User: The target is a WYL domain-containing protein from Bacteroidales.

Target sequence: MYINKLTASERIVIRANEDHKHYLKSLPLHHSQRLIEDYGEYADFELYLSPTYDFIMKLHHIGAMIEVISPASLRKEMKGWISDIYELYKND

Starting nanobody, numbered sequentially along the chain: QVQLVESGGGLVQAGGSLRLSCAASGFSSSARISYWYRQAPGKEREWVAAIFYYGGSTEYADSVKGRFTISRDNAKNTVYLQMNSLKPEDTAVYYCYVEGVRGYWGQGTQVTVSA

The two are predicted to dock like this:
């Protein structure tokens, strides 16, 4: 069965700002979350999962306190959602 | 502009099959849930099926489990409802509903199942 190759878990890297990194250390977003490095002003975390709708919405709820560093496909998705929101207000 | 275009409705005899399509455009995000709803004359609109873009999970109303299948073609940005073993009780206008940053309804496509 070739399920692993077709149902890809992805390595996701997120960067949390100085305040939010403490939340992520205490309350991981996913059981696979591991700290890559704490640089002081921010910290990078890795996760291994296939993003679900709920996971994507959780990232958006956190807002600008985190940034998806990789993969590029998830960065593009984050931008797309923000762009769709922007379109609701763009003519103001 | 978001647009949802439904197609594939029609008249079919009981026991037959139809495949509905909902083609979506105008979204920048793929983080969406696509639904099929239906409304029979004089009845409330009722949920039929859902598919999540991420994760690919599907859910069905009890009345259609085992007979209907919701699916997605990401290349065509299109969601399908394969309806098998149709019954006269399945007669309704079928609506595509897509929940992205907000919800969007299609115009509906008529399905009529004759005895």
């Amino acid at each position: 069965m070739y399920i692993n190759k077709l149902t890809a878990s992805e390595r996701i890297v997120i960067r949390a700002n100085e305040d939010h990194k403490h939340y992520l250390k205490s309350l991981p977003l996913h059981h696979s979350q591991r700290l890559i490095e704490d640089y002081g002003e921010y910290a990078d975390f890795e996760l291994y999962l296939s993003p679900t709708y709920d996971f994507i919405m959780k990232l958006h709820h956190i807002g600008a306190m985190i940034e998806v560093i990789s993969p590029a496909s998830l960065r593009k998705e984050m931008k797309g959602w923000i762009s769709d929101i922007y379109e609701l207000y763009k003519n103001d | 502009q978001v647009q949802l275009v439904e197609s594939g409705g029609g008249l079919v005899q009981a026991g037959g099959s139809l495949r509905l399509s909902c083609a979506a455009s105008g979204f920048s995000s793929s983080a969406r849930i696509s639904y099929w709803y239906r409304q029979a004359p004089g009845k409330e609109r009722e949920w039929v099926a859902a598919i999540f873009y991420y994760g690919g999970s599907t859910e069905y109303a009890d009345s259609v489990k085992g007979r209907f299948t919701i699916s997605r073609d990401n290349a065509k940005n299109t969601v399908y409802l394969q309806m098998n073993s149709l019954k006269p009780e399945d007669t309704a206008v079928y609506y595509c509903y897509v929940e992205g940053v907000r919800g969007y309804w299609g115009q509906g496509t008529q399905v009529t199942v004759s005895a």

Advisor: Every structure and outcome here reflects a computer model's prediction, with nothing measured at the bench.

User: What does the binder mutation S30D do?

Advisor: It is computed to be unfavorable. In the starting design, our template, the backbone of S30 in CDR1 hydrogen bonds to E77 on a target helix. The mutant has no reliable docked structure. Repulsion between two acids is conceivable, but there are no new contacts to check that against.

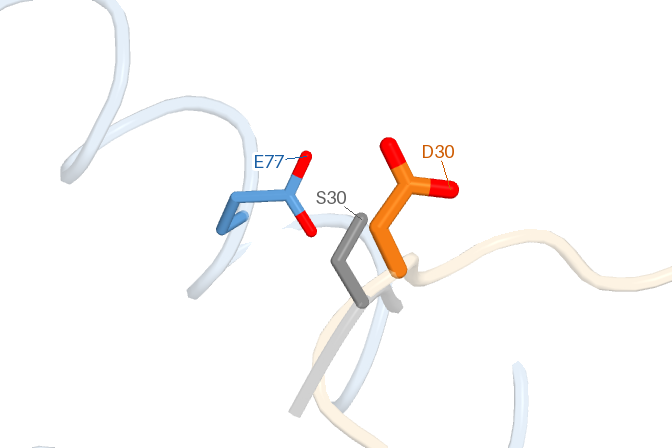
S30D is shown beside target E77, with the old side chain gray, the new one orange and target residues blue. Throughout, dashed lines are the polar contacts of just the one model drawn; the text counts only contacts that most of the models share.

User: What about G100D, in CDR3?

Advisor: The calculation disfavors it. G100 only grazes target W81, and with aspartate the binder's placement becomes uncertain. Target D84 is nearby, so an added negative charge may be unwelcome.

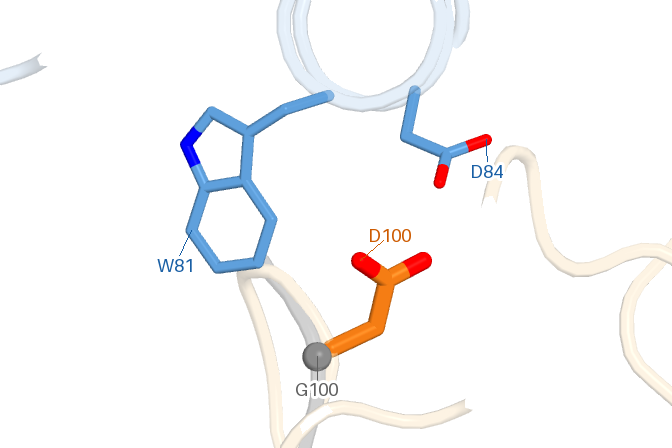
G100D is overlaid on the template's pose, with target W81 and D84.

User: And A31V, in CDR1?

Advisor: This mutation is predicted to destabilize the complex. A31 rests against target W81 while its backbone hydrogen bonds to target E77. The valine mutant cannot be positioned with confidence, perhaps because a branched side chain needs more room than this spot offers.

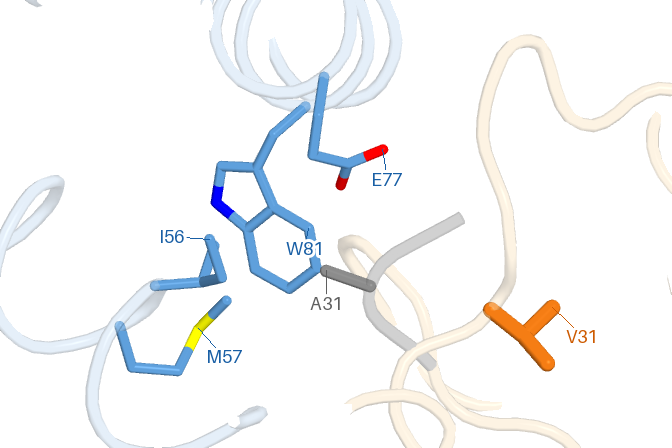
A31V is overlaid on the template's pose, among target I56, M57, E77 and W81.

User: How does F52E fare in CDR2?

Advisor: It is predicted to bind more tightly, and becomes the template. F52 lies against the target's Y53, whereas E52 only brushes it. Giving up an aromatic contact would usually be a cost, so the contacts do not explain the gain.

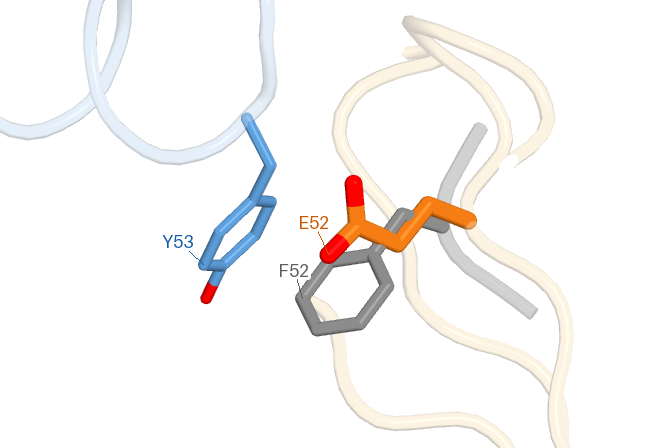
F52E is shown next to target Y53.

User: What does S30D do with E52 in place?

Advisor: Here it is computed to be favorable, and the template now carries both mutations. D30 keeps the backbone hydrogen bond that serine makes to target E77, although it brings a like charge close to that residue. Nothing in these contacts accounts for the benefit. The same mutation is disfavored alongside F52, so its effect depends on the rest of the binder.

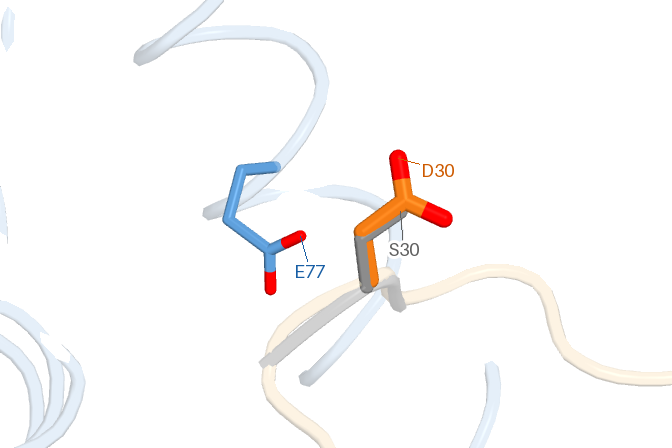
S30D is shown with target E77.

User: What happens with E52Y?

Advisor: The mutant is strongly disfavored by the calculation. The template's E52 has only a glancing contact with target Y53, and tyrosine leaves no dependable binding pose. Glutamate outperforms both phenylalanine and tyrosine, which suggests that an aromatic ring suits this position poorly.

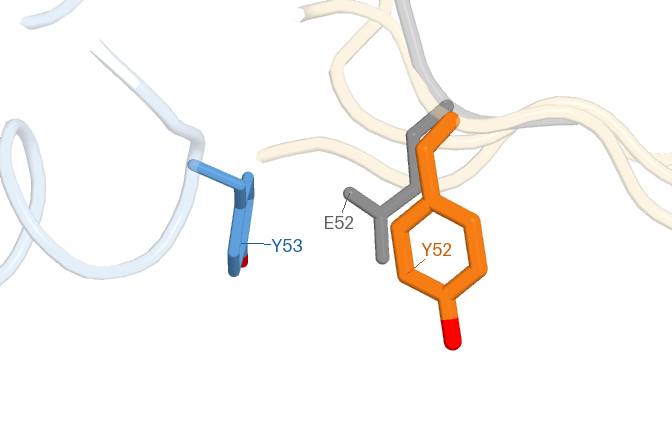
E52Y is overlaid on the template's pose, near target Y53.

User: And G100S?

Advisor: It is predicted to stabilize the complex, and joins the template. Where glycine skims target W81, serine skims both W81 and D84, and binder I33 now settles against target Y53. Serine may steady CDR3 by being less flexible than glycine, without the charge that aspartate brings.

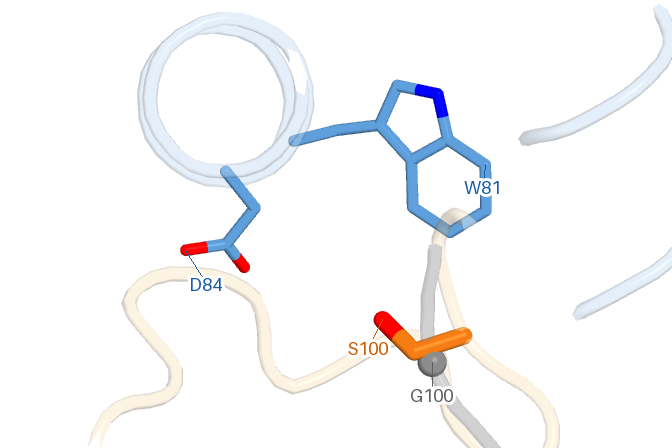
G100S is shown with target W81 and D84.

User: What about D30S together with E99K?

Advisor: The pair is predicted to bind much more weakly. S30 retains the backbone hydrogen bond to target E77 and removes the like charge. In CDR3, K99 presses against target Y53, which E99 hardly reaches. Binder E52 gains contact with that tyrosine and a hydrogen bond to its backbone, and the backbone of binder S100 bonds to it too.

These added contacts fail to explain the loss. Undoing the helpful S30D may contribute, but neither mutation is isolated here.

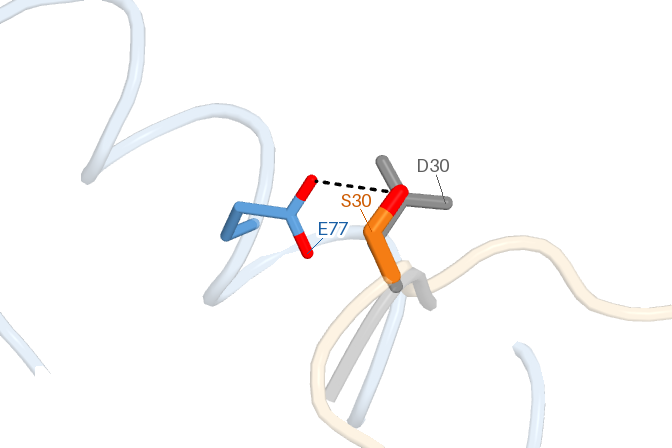
The D30S mutation is shown beside target E77.

User: How do Y54Q and G56Y do together in CDR2?

Advisor: The calculation favors them, and both enter the template. Y54 lies against target T52, I56 and E77 and hydrogen bonds to E77. Q54 instead hydrogen bonds to S50 in a target loop. Position 56 has no lasting contact with the target as either glycine or tyrosine.

The binder shifts, bringing its A31 against target E77, while its E52 meets target Y53 and hydrogen bonds to that residue's backbone. The new seating may underlie the gain, though neither mutation can take the credit alone.

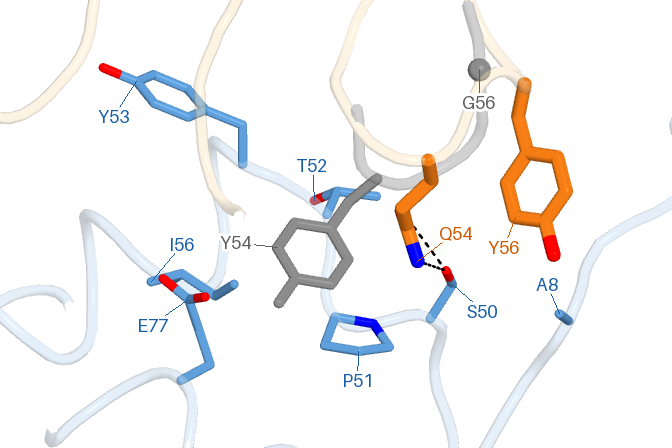
Y54Q and G56Y are shown with target A8, S50, P51, T52, Y53, I56 and E77.

User: What about A31G with E99Y?

Advisor: This combination is computed to be highly unfavorable. In the template, A31 nestles among target I56, E77 and W81, with its backbone bonded to E77, while E99 just grazes target Y53. The mutant yields no trustworthy arrangement. Losing alanine's methyl group could leave a gap and loosen CDR1, but the bulky tyrosine could also be responsible.

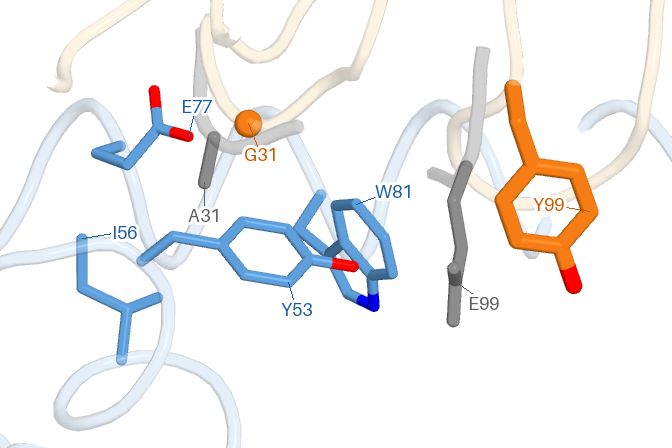
A31G and E99Y are shown with target Y53, I56, E77 and W81.

User: What does F27Y do in CDR1?

Advisor: It is predicted to be harmful. Phenylalanine and tyrosine both make only marginal contact with target D84, so the interface gives no clear reason why the added hydroxyl matters.

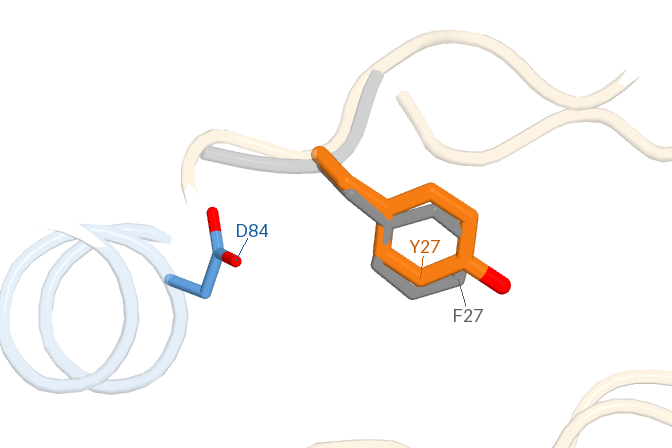
F27Y is shown near target D84.

User: And S29T?

Advisor: Weaker binding is predicted. S29 sits against target G80 and W81, hydrogen bonds to E77 and uses its backbone to bond to D84. Threonine preserves those bonds and the W81 contact but loses G80, and binder A31 no longer rests against target E77. Glycine lets a partner come very close to a helix, and the extra methyl group may spoil that approach.

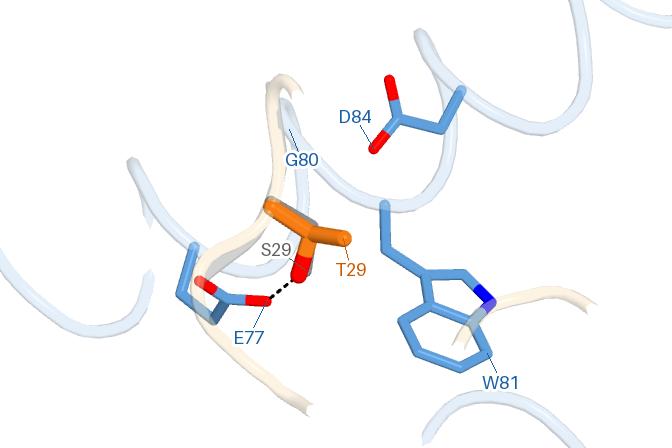
S29T is shown with target E77, G80, W81 and D84.

User: How does D30N with A31L turn out?

Advisor: It is predicted to destabilize the complex substantially. N30 keeps the backbone hydrogen bond to target E77 without aspartate's charge. L31 still touches target I56 and W81 and reaches Y53, but loses alanine's contact and backbone bond with E77. Binder I33 and E52 both lose their hold on target Y53.

Leucine may be wedging the surfaces apart, which would fit the A31V result, although D30N could share the blame.

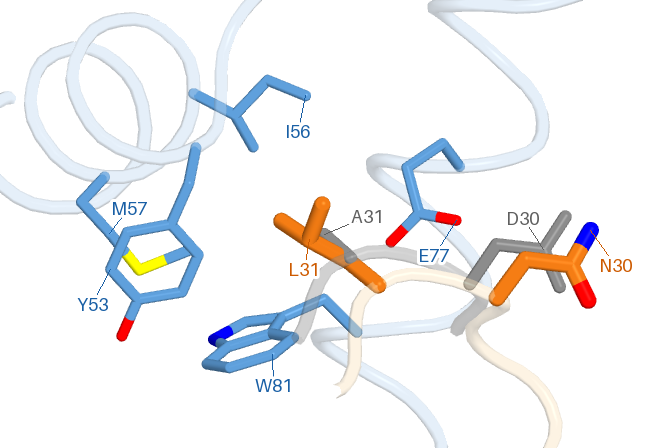
A31L and D30N are shown with target Y53, I56, M57, E77 and W81.

User: What about D30H plus Q54W?

Advisor: The calculation disfavors this mutant by a wide margin. In the template, the backbone of D30 bonds to target E77 and Q54 bonds to target S50. With the two rings introduced, the model finds no convincing way to dock the binder. Tryptophan may be a poor substitute for glutamine's flexible amide, but its effect cannot be separated from that of histidine.

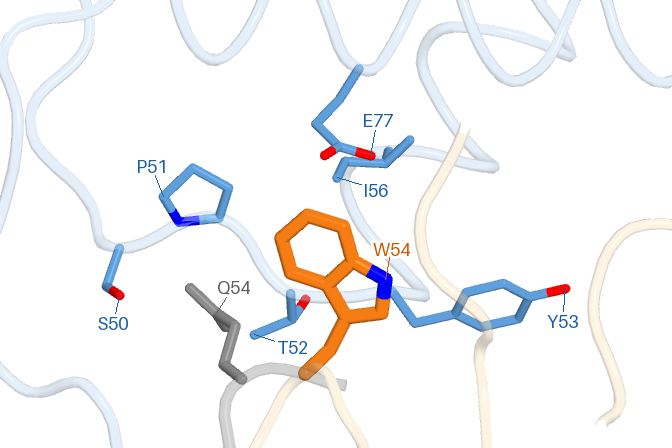
The Q54W mutation is shown with target S50, P51, T52, Y53, I56 and E77.

User: What does S29L do?

Advisor: It is predicted to be very harmful. Serine fits against target G80 and W81 while bonding to E77 and D84, and the leucine mutant has no well-defined pose. Leucine lacks a hydroxyl and is considerably larger, so it probably both forfeits a hydrogen bond and crowds the helix.

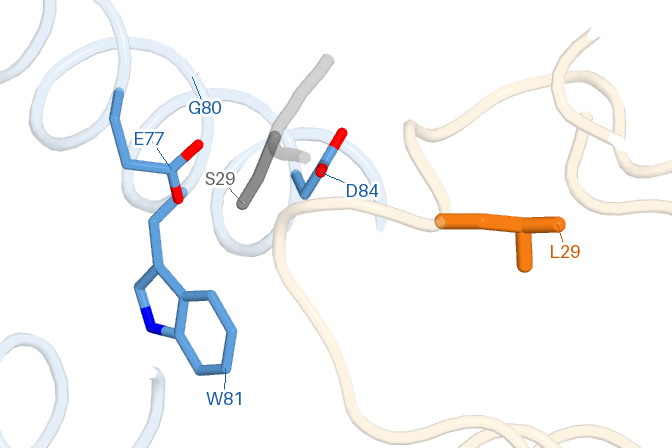
S29L is overlaid on the template's pose, with target E77, G80, W81 and D84.

User: And D30E?

Advisor: This one is predicted to be harmless, with about the same outcome as the template, which keeps D30. The backbone hydrogen bond to target E77 persists, and the longer side chain no longer holds its charge close to that residue. Since this brings no gain, the nearby like charge seems to cost little.

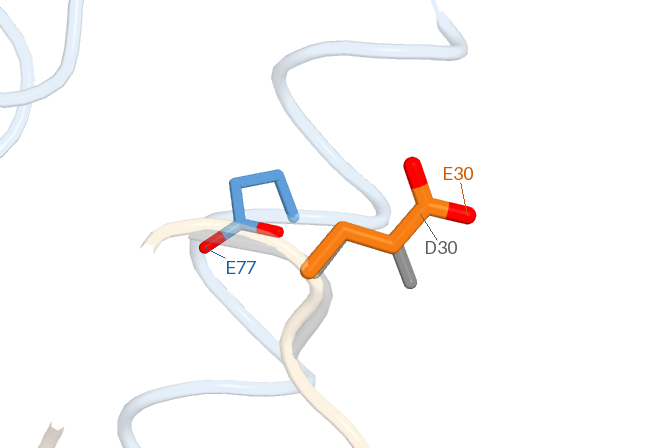
D30E is shown beside target E77.

User: How does Q54V fare?

Advisor: Much weaker binding is predicted. Valine touches target T52 but cannot reproduce glutamine's hydrogen bond to target S50. The binder moves, and its A31 loses side-on contact with target E77. The binder's own Y53 also loses a hydrogen bond to the backbone of target P51 and its contact with target Y53. Because only one residue changes, this supports the idea that Q54 helps hold CDR2 in position.

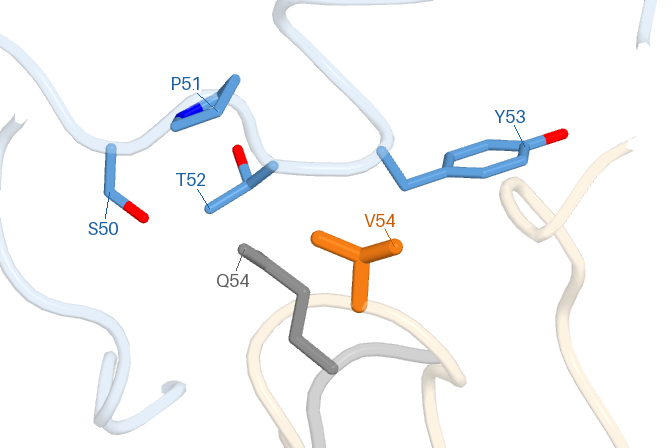
Q54V is shown with target S50, P51, T52 and Y53.

User: What about S29H?

Advisor: It is computed to be unfavorable. Histidine stays against target G80 and W81 and touches and hydrogen bonds to D84, but serine's bond to E77 and its backbone bond to D84 disappear. In CDR3, binder R102 also loses contact with target L88. Taken with threonine and leucine, this suggests that the site needs serine's small size as well as its hydroxyl.

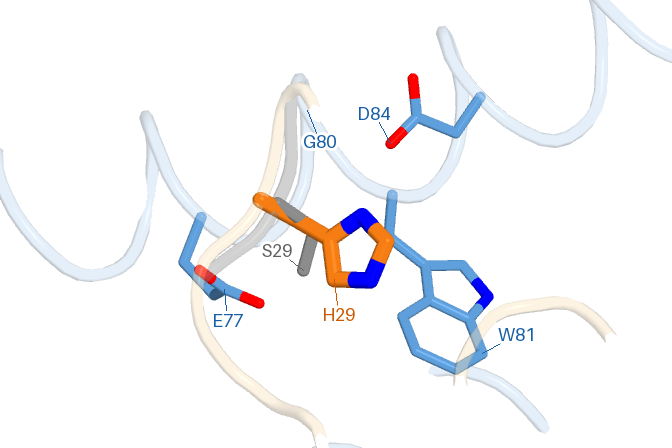
S29H is shown with target E77, G80, W81 and D84.

User: Which design is best overall?

Advisor: It is the template carrying S30D, F52E, Y54Q, G56Y and G100S. It is predicted to bind much more tightly than the starting nanobody, and its interface is modelled with confidence.

Its sequence is: QVQLVESGGGLVQAGGSLRLSCAASGFSSDARISYWYRQAPGKEREWVAAIEYQGYSTEYADSVKGRFTISRDNAKNTVYLQMNSLKPEDTAVYYCYVESVRGYWGQGTQVTVSA

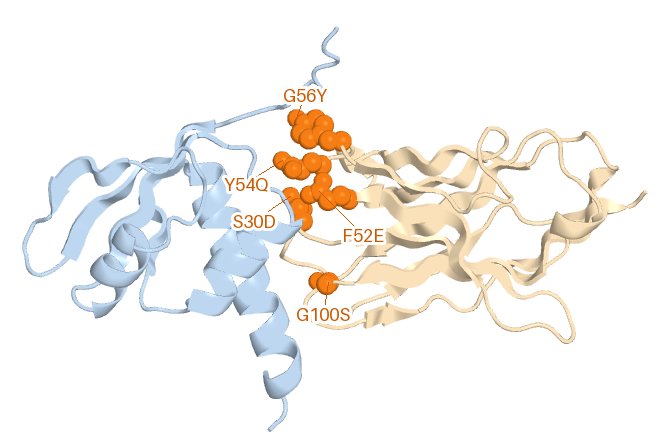
The final complex is shown with the target pale blue, the binder pale orange and the side chains that differ from the start as orange spheres.

User: What does this target want from a binder?

Advisor: The predictions favor a CDR1 that lies close along the target helix bearing E77, G80, W81 and D84. Binder positions 28 to 31 supply hydrogen bonds to E77 and D84, many through the backbone. Serine is preferred at 29 and alanine at 31, and every larger replacement tried at either is disfavored. With E52 present, position 30 does well with aspartate or glutamate, despite the acidic target residue nearby.

In CDR2, the predictions favor glutamate at 52, against target Y53, and glutamine at 54, bonding to target S50. Y56 accompanies Q54 but has no established role of its own. In CDR3, small, neutral serine is favored at 100.

Other contacts come from binder I33 against target Y53, binder Y53 against target P51, T52, Y53 and I56, binder V101 against target W81, D84 and I85, and binder R102 against target L88. These binder positions, like S28, are never varied, so their best side chains remain unknown.

The calculations argue against extra bulk at 29 or 31, tyrosine at 27, phenylalanine or tyrosine at 52, valine at 54 and, at least in the starting design, aspartate at 100. Replacing E99 is disfavored too, though only ever alongside another mutation. Overall, they favor small residues against the helix and polar ones at 52 and 54, and additional contacts alone do not ensure a better predicted complex.